Antibody Fv design against a Sphingomonadales CSD domain-containing protein

The site on this CSD domain-containing protein from Sphingomonadales posed a mixed chemical problem. Its strands and loops carried many lysines and arginines among aromatic and small hydrophobic side chains, so a binder had to cover nonpolar surface without leaving buried charges unpaired.

Target sequence: MSHFGKIKWYNSGKGSGTILPEEGGDALPFRKSDLQQEGQEPKSDQRYSYETSEVDGGKKRAVNLRQQGESQTVEEQARAQQG

Starting Fv: VH: QVQLVQSGAEVKKPGASVKVSCKASGYTFTDDFMHWVRQAPGQGLEWMGYINPKDGKTKYAQNFQDRVTMTRDTSISTAYMELSRLRSDDTAVYYCARDDDDLALSSPAYWGQGTTVTVSS VL: DIVMSQSPSSLSASVGDRVTITCKSSQSLLSKNDLSFIYAWYQQKPGKSPKLLIYWASFRASGVPDRFSGSGSGTDFTLTISSLQPEDFATYYCQQDYDTSTFGQGTKLEIK

The predicted pose of the binder on its target:
């Protein structure tokens, strides 16, 4: 089941970070290996889709992270096409 | 079973270098970061740095930045730590320890048996 | 550099006691809601390698008895042993592991 969240922080050297679910709740940890897009380094406040995986003791982490495109309103997209 | 097996004890003179090896088995070597931590006799744990075995990139503690080199050979699943310009206060047990990517854990999780390095005149 | 200040440096206790070891980082590394994911506790017995006890500040590693618990947030976190057993006499270290890593100086827990 896919969820959406925003990156809280990511350390590119260590390859670890957390994502804050849009639905609320605690931030979920993830590693570089969970990023689906090669070469993409998450930055704070970027929106990602993710899935949850249960780890030892019922703890949850984020997996299969994929960056969502920047938000565009329908008006912004239509104006760009006209201009 | 995950195992980290380190090279044997070393006796060195001041000014020399030492290179400790850490051979990994029981997991995919490139999946987890490898940390190096030392412990002088009667003292606490001192983190030295890590290496990402997948790409060879490293991060070193400030105190060791100019004397330590961490490398790996992925063909034999082995990590190395070399410390140069040894001093008597480098006498310690040196540990390798891997993290656990499956748990999203970046801290040292599984430790080698340690390698005693003695630096004496 | 982040300093991990661990207290007490040593503690004498009896079997069955409840003990608490405290660790404090010199500064917050992350936003308030993220700091727990970089904190760990280790147990080390003489002549042995350290053993991971607690990760993510409060989660027991596999095989760790439930008398061990971790808690805290921000810059302050604790390890509690609810009923001390003979095998728990050891040295305990806290650790932060965000970018570079640092360990606390250790707490030696001795039999009284």
């Amino acid at each position: 089941m896919s969820h959406f969240g925003k990156i809280k922080w990511y350390n590119s050297g260590k390859g670890s970070g957390t994502i804050l679910p849009e639905e609320g709740g605690d931030a979920l940890p993830f590693r570089k290996s969970d990023l689906q897009q090669e070469g993409q380094e998450p930055k704070s406040d970027q929106r990602y889709s993710y899935e949850t995986s249960e780890v030892d003791g019922g703890k949850k982490r984020a997996v299969n992270l994929r960056q969502q495109g920047e938000s565009q309103t329908v008006e912004e997209q239509a104006r760009a096409q006209q201009g | 079973q995950v195992q980290l097996v380190q090279s044997g004890a070393e006796v060195k003179k001041p000014g020399a270098s030492v290179k400790v090896s850490c051979k990994a088995s029981g997991y995919t070597f490139t999946d987890d970061f490898m940390h190096w931590v030392r412990q002088a006799p009667g003292q606490g744990l001192e983190w030295m740095g890590y290496i990402n075995p997948k790409d060879g990139k490293t991060k070193y503690a400030q105190n060791f930045q100019d004397r330590v080199t961490m490398t790996r050979d992925t063909s034999i699943s082995t990590a190395y730590m070399e410390l140069s310009r040894l001093r008597s206060d480098d006498t310690a047990v040196y540990y390798c320890a891997r993290d656990d990517d499956d748990l999203a854990l970046s801290s040292p999780a599984y430790w080698g048996q340690g390698t005693t390095v003695t630096v004496s005149s | 550099d982040i300093v991990m200040s661990q207290s007490p440096s040593s503690l004498s206790a009896s079997v069955g006691d409840r003990v608490t070891i405290t660790c404090k980082s010199s500064q917050s590394l992350l936003s308030k809601n993220d700091l727990s994911f970089i904190y760990a506790w280790y147990q080390q017995k003489p002549g042995k390698s350290p053993k991971l006890l607690i990760y993510w500040a409060s989660f027991r590693a596999s095989g760790v008895p439930d008398r061990f618990s971790g808690s805290g947030s921000g810059t302050d976190f604790t390890l509690t042993i609810s009923s001390l057993q003979p095998e728990d006499f050891a040295t305990y270290y806290c650790q932060q592991d965000y970018d570079t890593s640092t360990f606390g100086q250790g707490t030696k827990l001795e039999i009284k």

All structures and binding changes were computed predictions, with nothing measured in the lab. Numbering is sequential along each chain rather than by an antibody scheme. Each step was made from and compared with the reference, the best design up to that point.

1. Heavy-chain D99→E left predicted binding essentially unchanged. The CDR-H3 aspartate had formed a salt bridge with target R31. The longer glutamate reached target K14 as well, and heavy-chain S106 gained a backbone hydrogen bond to that lysine. The extra contacts brought no clear benefit, and the starting design remained the reference.

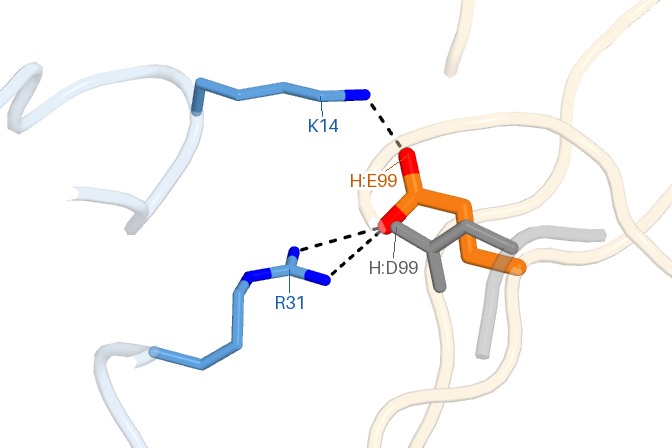
Heavy-chain D99→E beside target K14 and R31, with the old side chain gray, the new one orange and target residues blue. Each close-up shows one of several predicted models, with close polar atoms joined by dashes; a bond that most other predictions lack is treated as absent in the text.

2. Heavy-chain Y50→R and D102→I, with light-chain R60→H, reduced predicted binding. In CDR-H2, Y50 had rested against target K14 and hydrogen-bonded to its backbone. Heavy-chain D102 had made a backbone hydrogen bond to target R61, while light-chain R60 was peripheral. Adding positive charge near a basic surface may have been unfavorable, but the variant could not be placed reliably and was dropped.

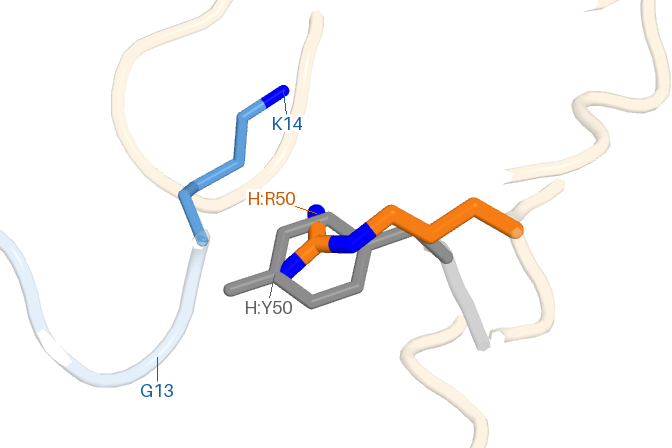
Heavy-chain Y50→R with target G13 and K14.

3. Heavy-chain D99→Q was predicted to be damaging and was not kept. No dependable complex emerged, but a neutral amide cannot reproduce the salt bridge to target R31. Since the similarly sized glutamate had been tolerated, charge seemed to matter more here than length.

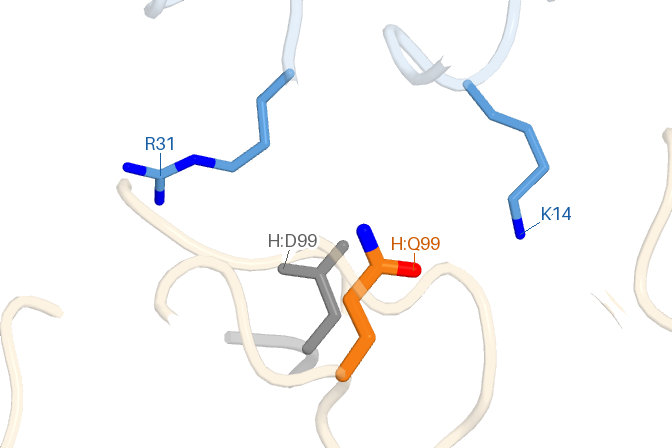
Heavy-chain D99→Q with target K14 and R31.

4. Light-chain D34→I, W56→R and Y98→Q greatly reduced predicted binding and were discarded. D34 had hydrogen-bonded to target W9 and T18, W56 had covered target P29, V55 and K59, and Y98 had lain against target W9. Losing polar bonds and two aromatic surfaces probably weakened the light chain's hold, although the new arrangement was uncertain and no single edit could be blamed.

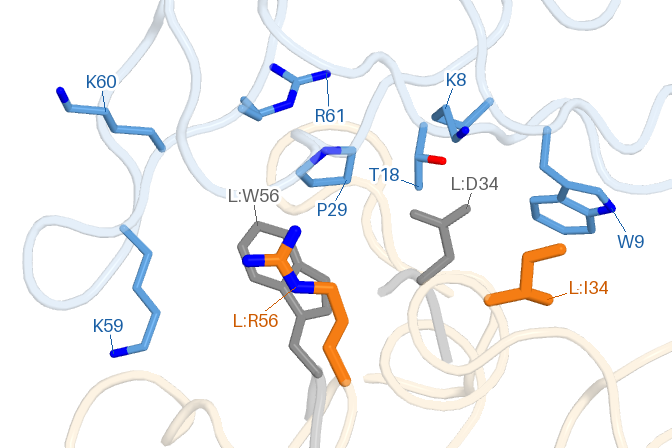
Light-chain W56→R and D34→I with target residues including K8, W9, T18, P29 and K59.

5. With light-chain Y98→R alone, predicted binding was reduced, and the reference stood. The CDR-L3 tyrosine had contacted target W9 and made a backbone hydrogen bond to target N11. The variant's binding geometry was unresolved, but a flexible cation was plausibly a poor substitute for a ring on this basic face.

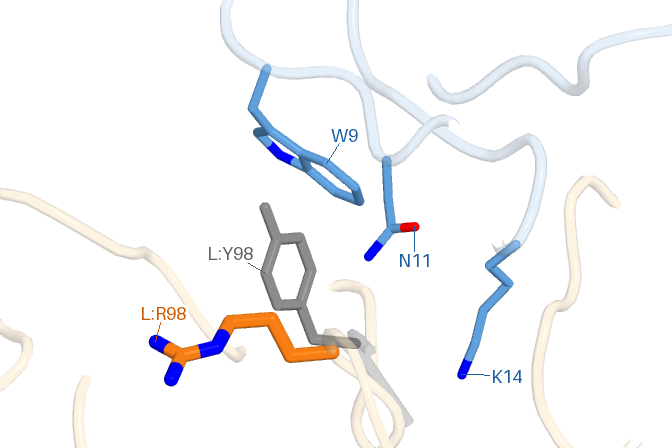
Light-chain Y98→R, overlaid on the reference pose, with target W9, N11 and K14.

6. Heavy-chain S106→L with light-chain S31→E was predicted to be damaging and was set aside. The leucine retained contact with target K14 and added a backbone hydrogen bond to it, whereas the glutamate lost the serine's faint contact with target K8. Heavy-chain A104 also came away from target F30, suggesting that CDR-H3 sat less snugly.

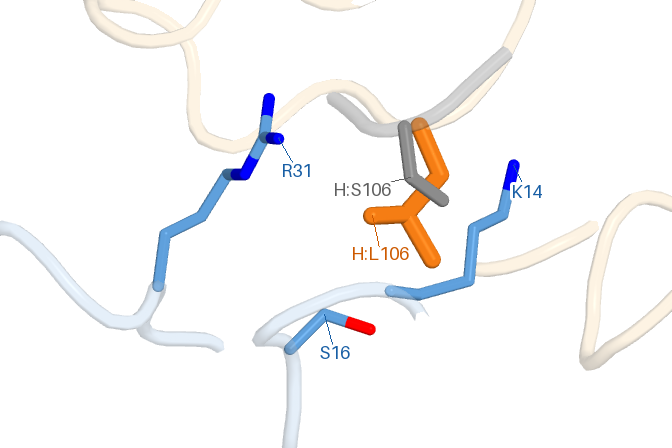
Heavy-chain S106→L with target K14, S16 and R31.

7. Heavy-chain Y50→F and A104→G, together with light-chain F59→Y, reduced predicted binding. The edits removed a hydroxyl near the backbone of target K14, deleted a methyl group nestled against target P29, F30 and R61, and added a hydroxyl beside target K59. Without a trustworthy model of the complex their effects could not be separated, and none was retained.

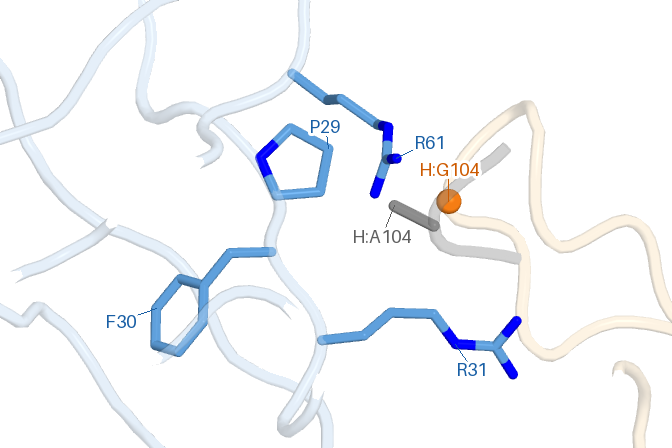
Heavy-chain A104→G with target P29, F30, R31 and R61.

8. Heavy-chain L103→R improved predicted binding. The CDR-H3 leucine had made a hydrophobic contact with target V55. Arginine lay against target D56 and formed a salt bridge with it, and light-chain Y55 also gained contact with that aspartate. Pairing the lone acidic residue in a largely basic site probably explained the gain. This variant became the reference.

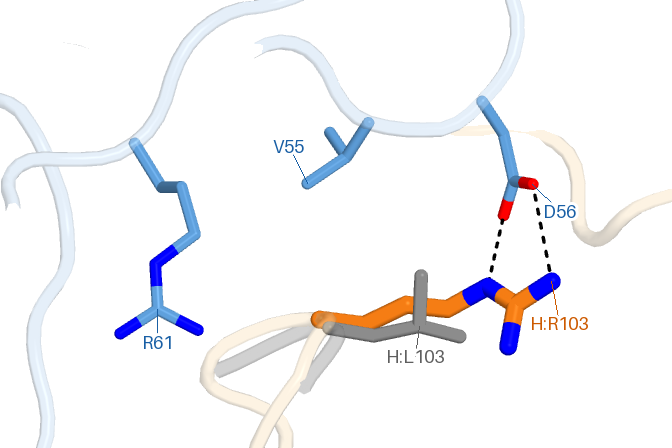
Heavy-chain L103→R with target V55, D56 and R61.

9. Heavy-chain A104→G with light-chain A61→N was predicted to be severely damaging, and neither was kept. Glycine gave up the alanine's fit against target P29, F30 and R61, only grazing R31 and R61. Heavy-chain D101 lost its backbone hydrogen bond to target R61, and heavy-chain R103 its packing against target D56. Light-chain A61 had been marginal, so a loosened CDR-H3 was the likelier cause, though not an isolated one.

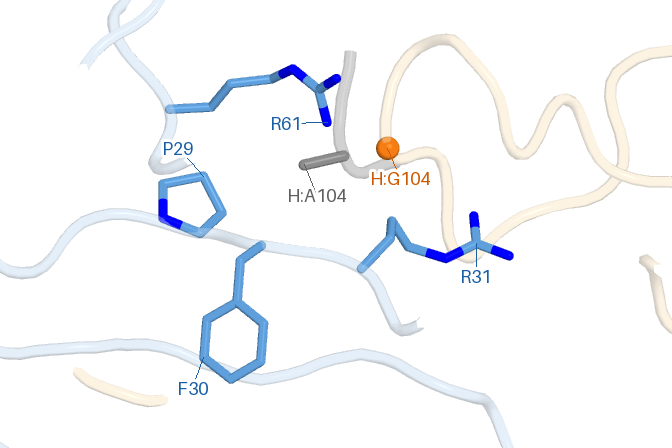
Heavy-chain A104→G with target P29, F30, R31 and R61.

10. After heavy-chain Y50→T and light-chain D34→K and S62→R, predicted binding was sharply reduced. The tyrosine had contacted target K14, the aspartate target K8 and W9, and the serine target D56 through a backbone hydrogen bond. The variant had no convincing placement and was dropped. Lost aromatic packing and repulsion between the new lysine and target K8 were possible causes.

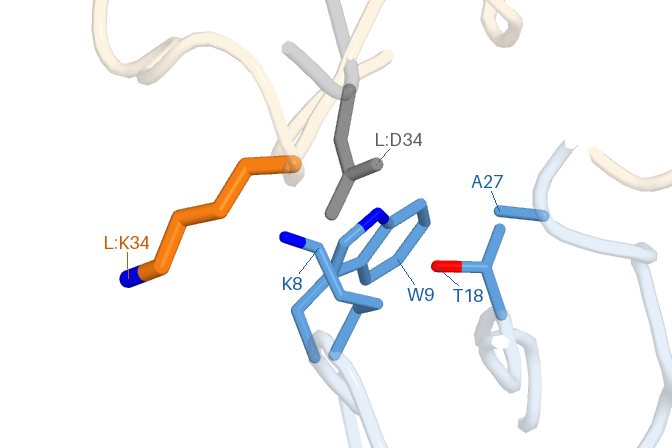
Light-chain D34→K, overlaid on the reference pose, with target K8, W9, T18 and A27.

11. Heavy-chain A104→D by itself greatly reduced predicted binding, so alanine stayed. The complex could not be modelled with confidence. Despite the nearby arginines, the niche formed by target P29, F30 and R61 was probably too tight and too poorly hydrated for a carboxylate.

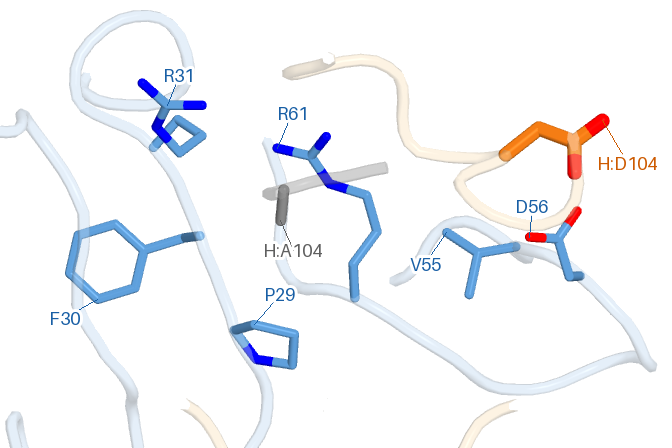
Heavy-chain A104→D, overlaid on the reference pose, with target residues including P29, F30, R31 and R61.

12. Heavy-chain D99→E combined with light-chain I38→N was predicted to be damaging and was not adopted. Glutamate again bridged target K14 and R31, but light-chain D97 lost its own salt bridge to that lysine. In CDR-L1, asparagine only brushed target W9, where isoleucine had packed. The earlier tolerance of the glutamate pointed toward this lost hydrophobic contact, although the reference had since changed.

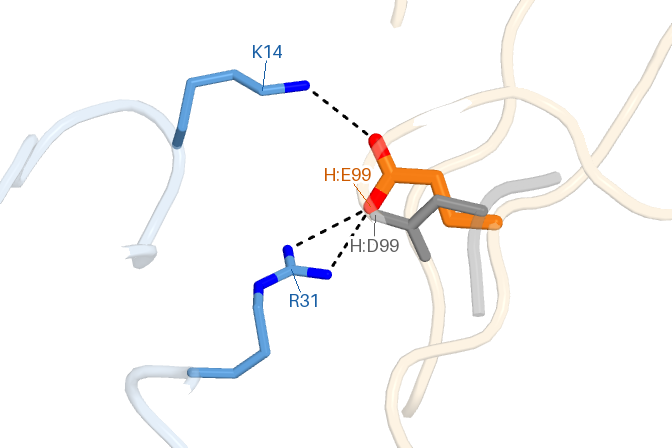
Heavy-chain D99→E with target K14 and R31.

13. Light-chain N33→Y and F59→N were predicted to be advantageous, and both entered the reference. The CDR-L2 asparagine stayed against target K59 and added a hydrogen bond to the backbone of target D56, while the CDR-L1 tyrosine found no lasting partner. Elsewhere, heavy-chain Y50 bonded to the backbone of target G13 and light-chain W56 met target V55, though some packing on target D56 and K8 was lost. The new hydrogen bonds may have helped, but neither edit was tested alone.

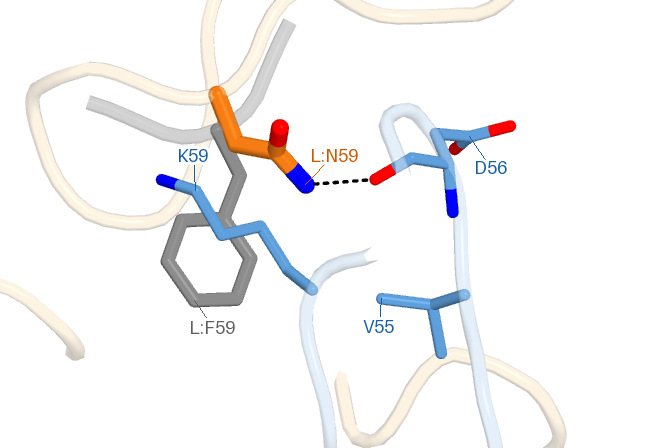
Light-chain F59→N with target V55, D56 and K59.

14. Heavy-chain D101→L with light-chain Y55→F reduced predicted binding by a large margin, leaving the reference as it was. The aspartate had made a salt bridge to target R31, a hydrogen bond to target S33 and a backbone bond to target R61. Leucine offered only packing and a backbone bond to R31. In the light-chain framework, phenylalanine touched target V55 and D56 but lacked the tyrosine's hydrogen bond to D56. Nonpolar contact apparently could not replace these polar pairings.

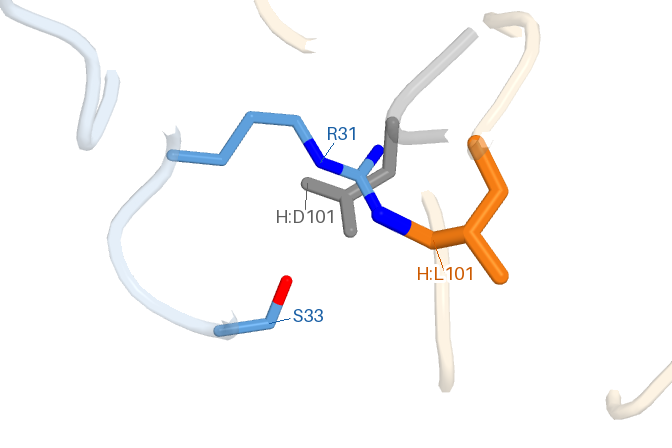
Heavy-chain D101→L with target R31 and S33.

15. Heavy-chain S106→T with light-chain N59→Y and A61→L improved predicted binding, and all were carried forward. Threonine settled against target R31, which serine had only skimmed. Tyrosine spread over target P29, V55 and K59, bonding to the backbone of K60 instead of D56, while leucine remained peripheral. Light-chain W56 gained target W9 and T18, although a few other contacts lapsed. Broader packing plausibly helped, but the same tyrosine had been in the unfavorable combination of step 7 and could not be credited alone.

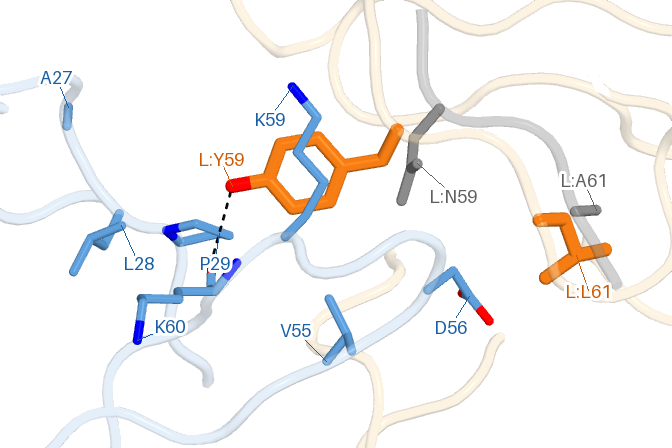
Light-chain N59→Y and A61→L with target residues including P29, V55, D56, K59 and K60.

The best design came from step 15, with a confidently modelled interface and predicted binding greatly improved over the start. It carried heavy-chain L103→R and S106→T and light-chain N33→Y, F59→Y and A61→L.

Final Fv: VH: QVQLVQSGAEVKKPGASVKVSCKASGYTFTDDFMHWVRQAPGQGLEWMGYINPKDGKTKYAQNFQDRVTMTRDTSISTAYMELSRLRSDDTAVYYCARDDDDRALTSPAYWGQGTTVTVSS VL: DIVMSQSPSSLSASVGDRVTITCKSSQSLLSKYDLSFIYAWYQQKPGKSPKLLIYWASYRLSGVPDRFSGSGSGTDFTLTISSLQPEDFATYYCQQDYDTSTFGQGTKLEIK

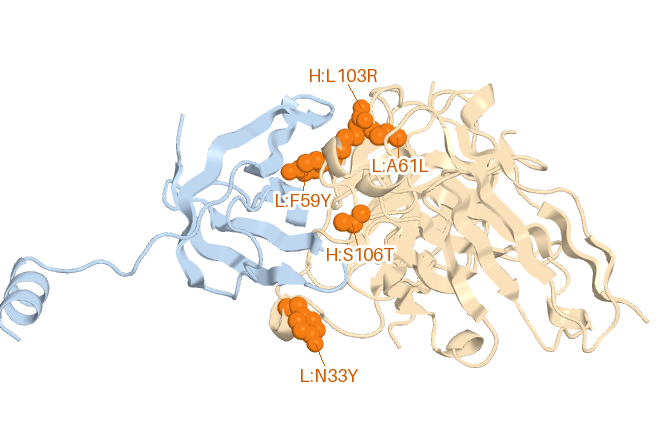
The final complex, with the target pale blue, the binder pale orange and side chains that differ from the start as orange spheres.

The predictions favored a CDR-H3 that matched the target's charges locally: acidic residues at heavy-chain 99 and 101 for target R31, and arginine at heavy-chain 103 for target D56. A small nonpolar alanine at heavy-chain 104 suited the niche at target P29, F30 and R61. Heavy-chain Y50 and light-chain D97 gave target K14 a ring and a countercharge.

On the light chain, the favored design used aromatic or hydrophobic side chains at 38, 56, 59 and 98 to cover target W9, P29 and V55. It also kept an acid at light-chain 34 for target K8 and a tyrosine hydroxyl at light-chain 55 for target D56, though most of these preferences rested on combined edits. The predictions argued most directly against neutralizing heavy-chain 99, placing a carboxylate at heavy-chain 104, or exchanging the ring at light-chain 98 for arginine.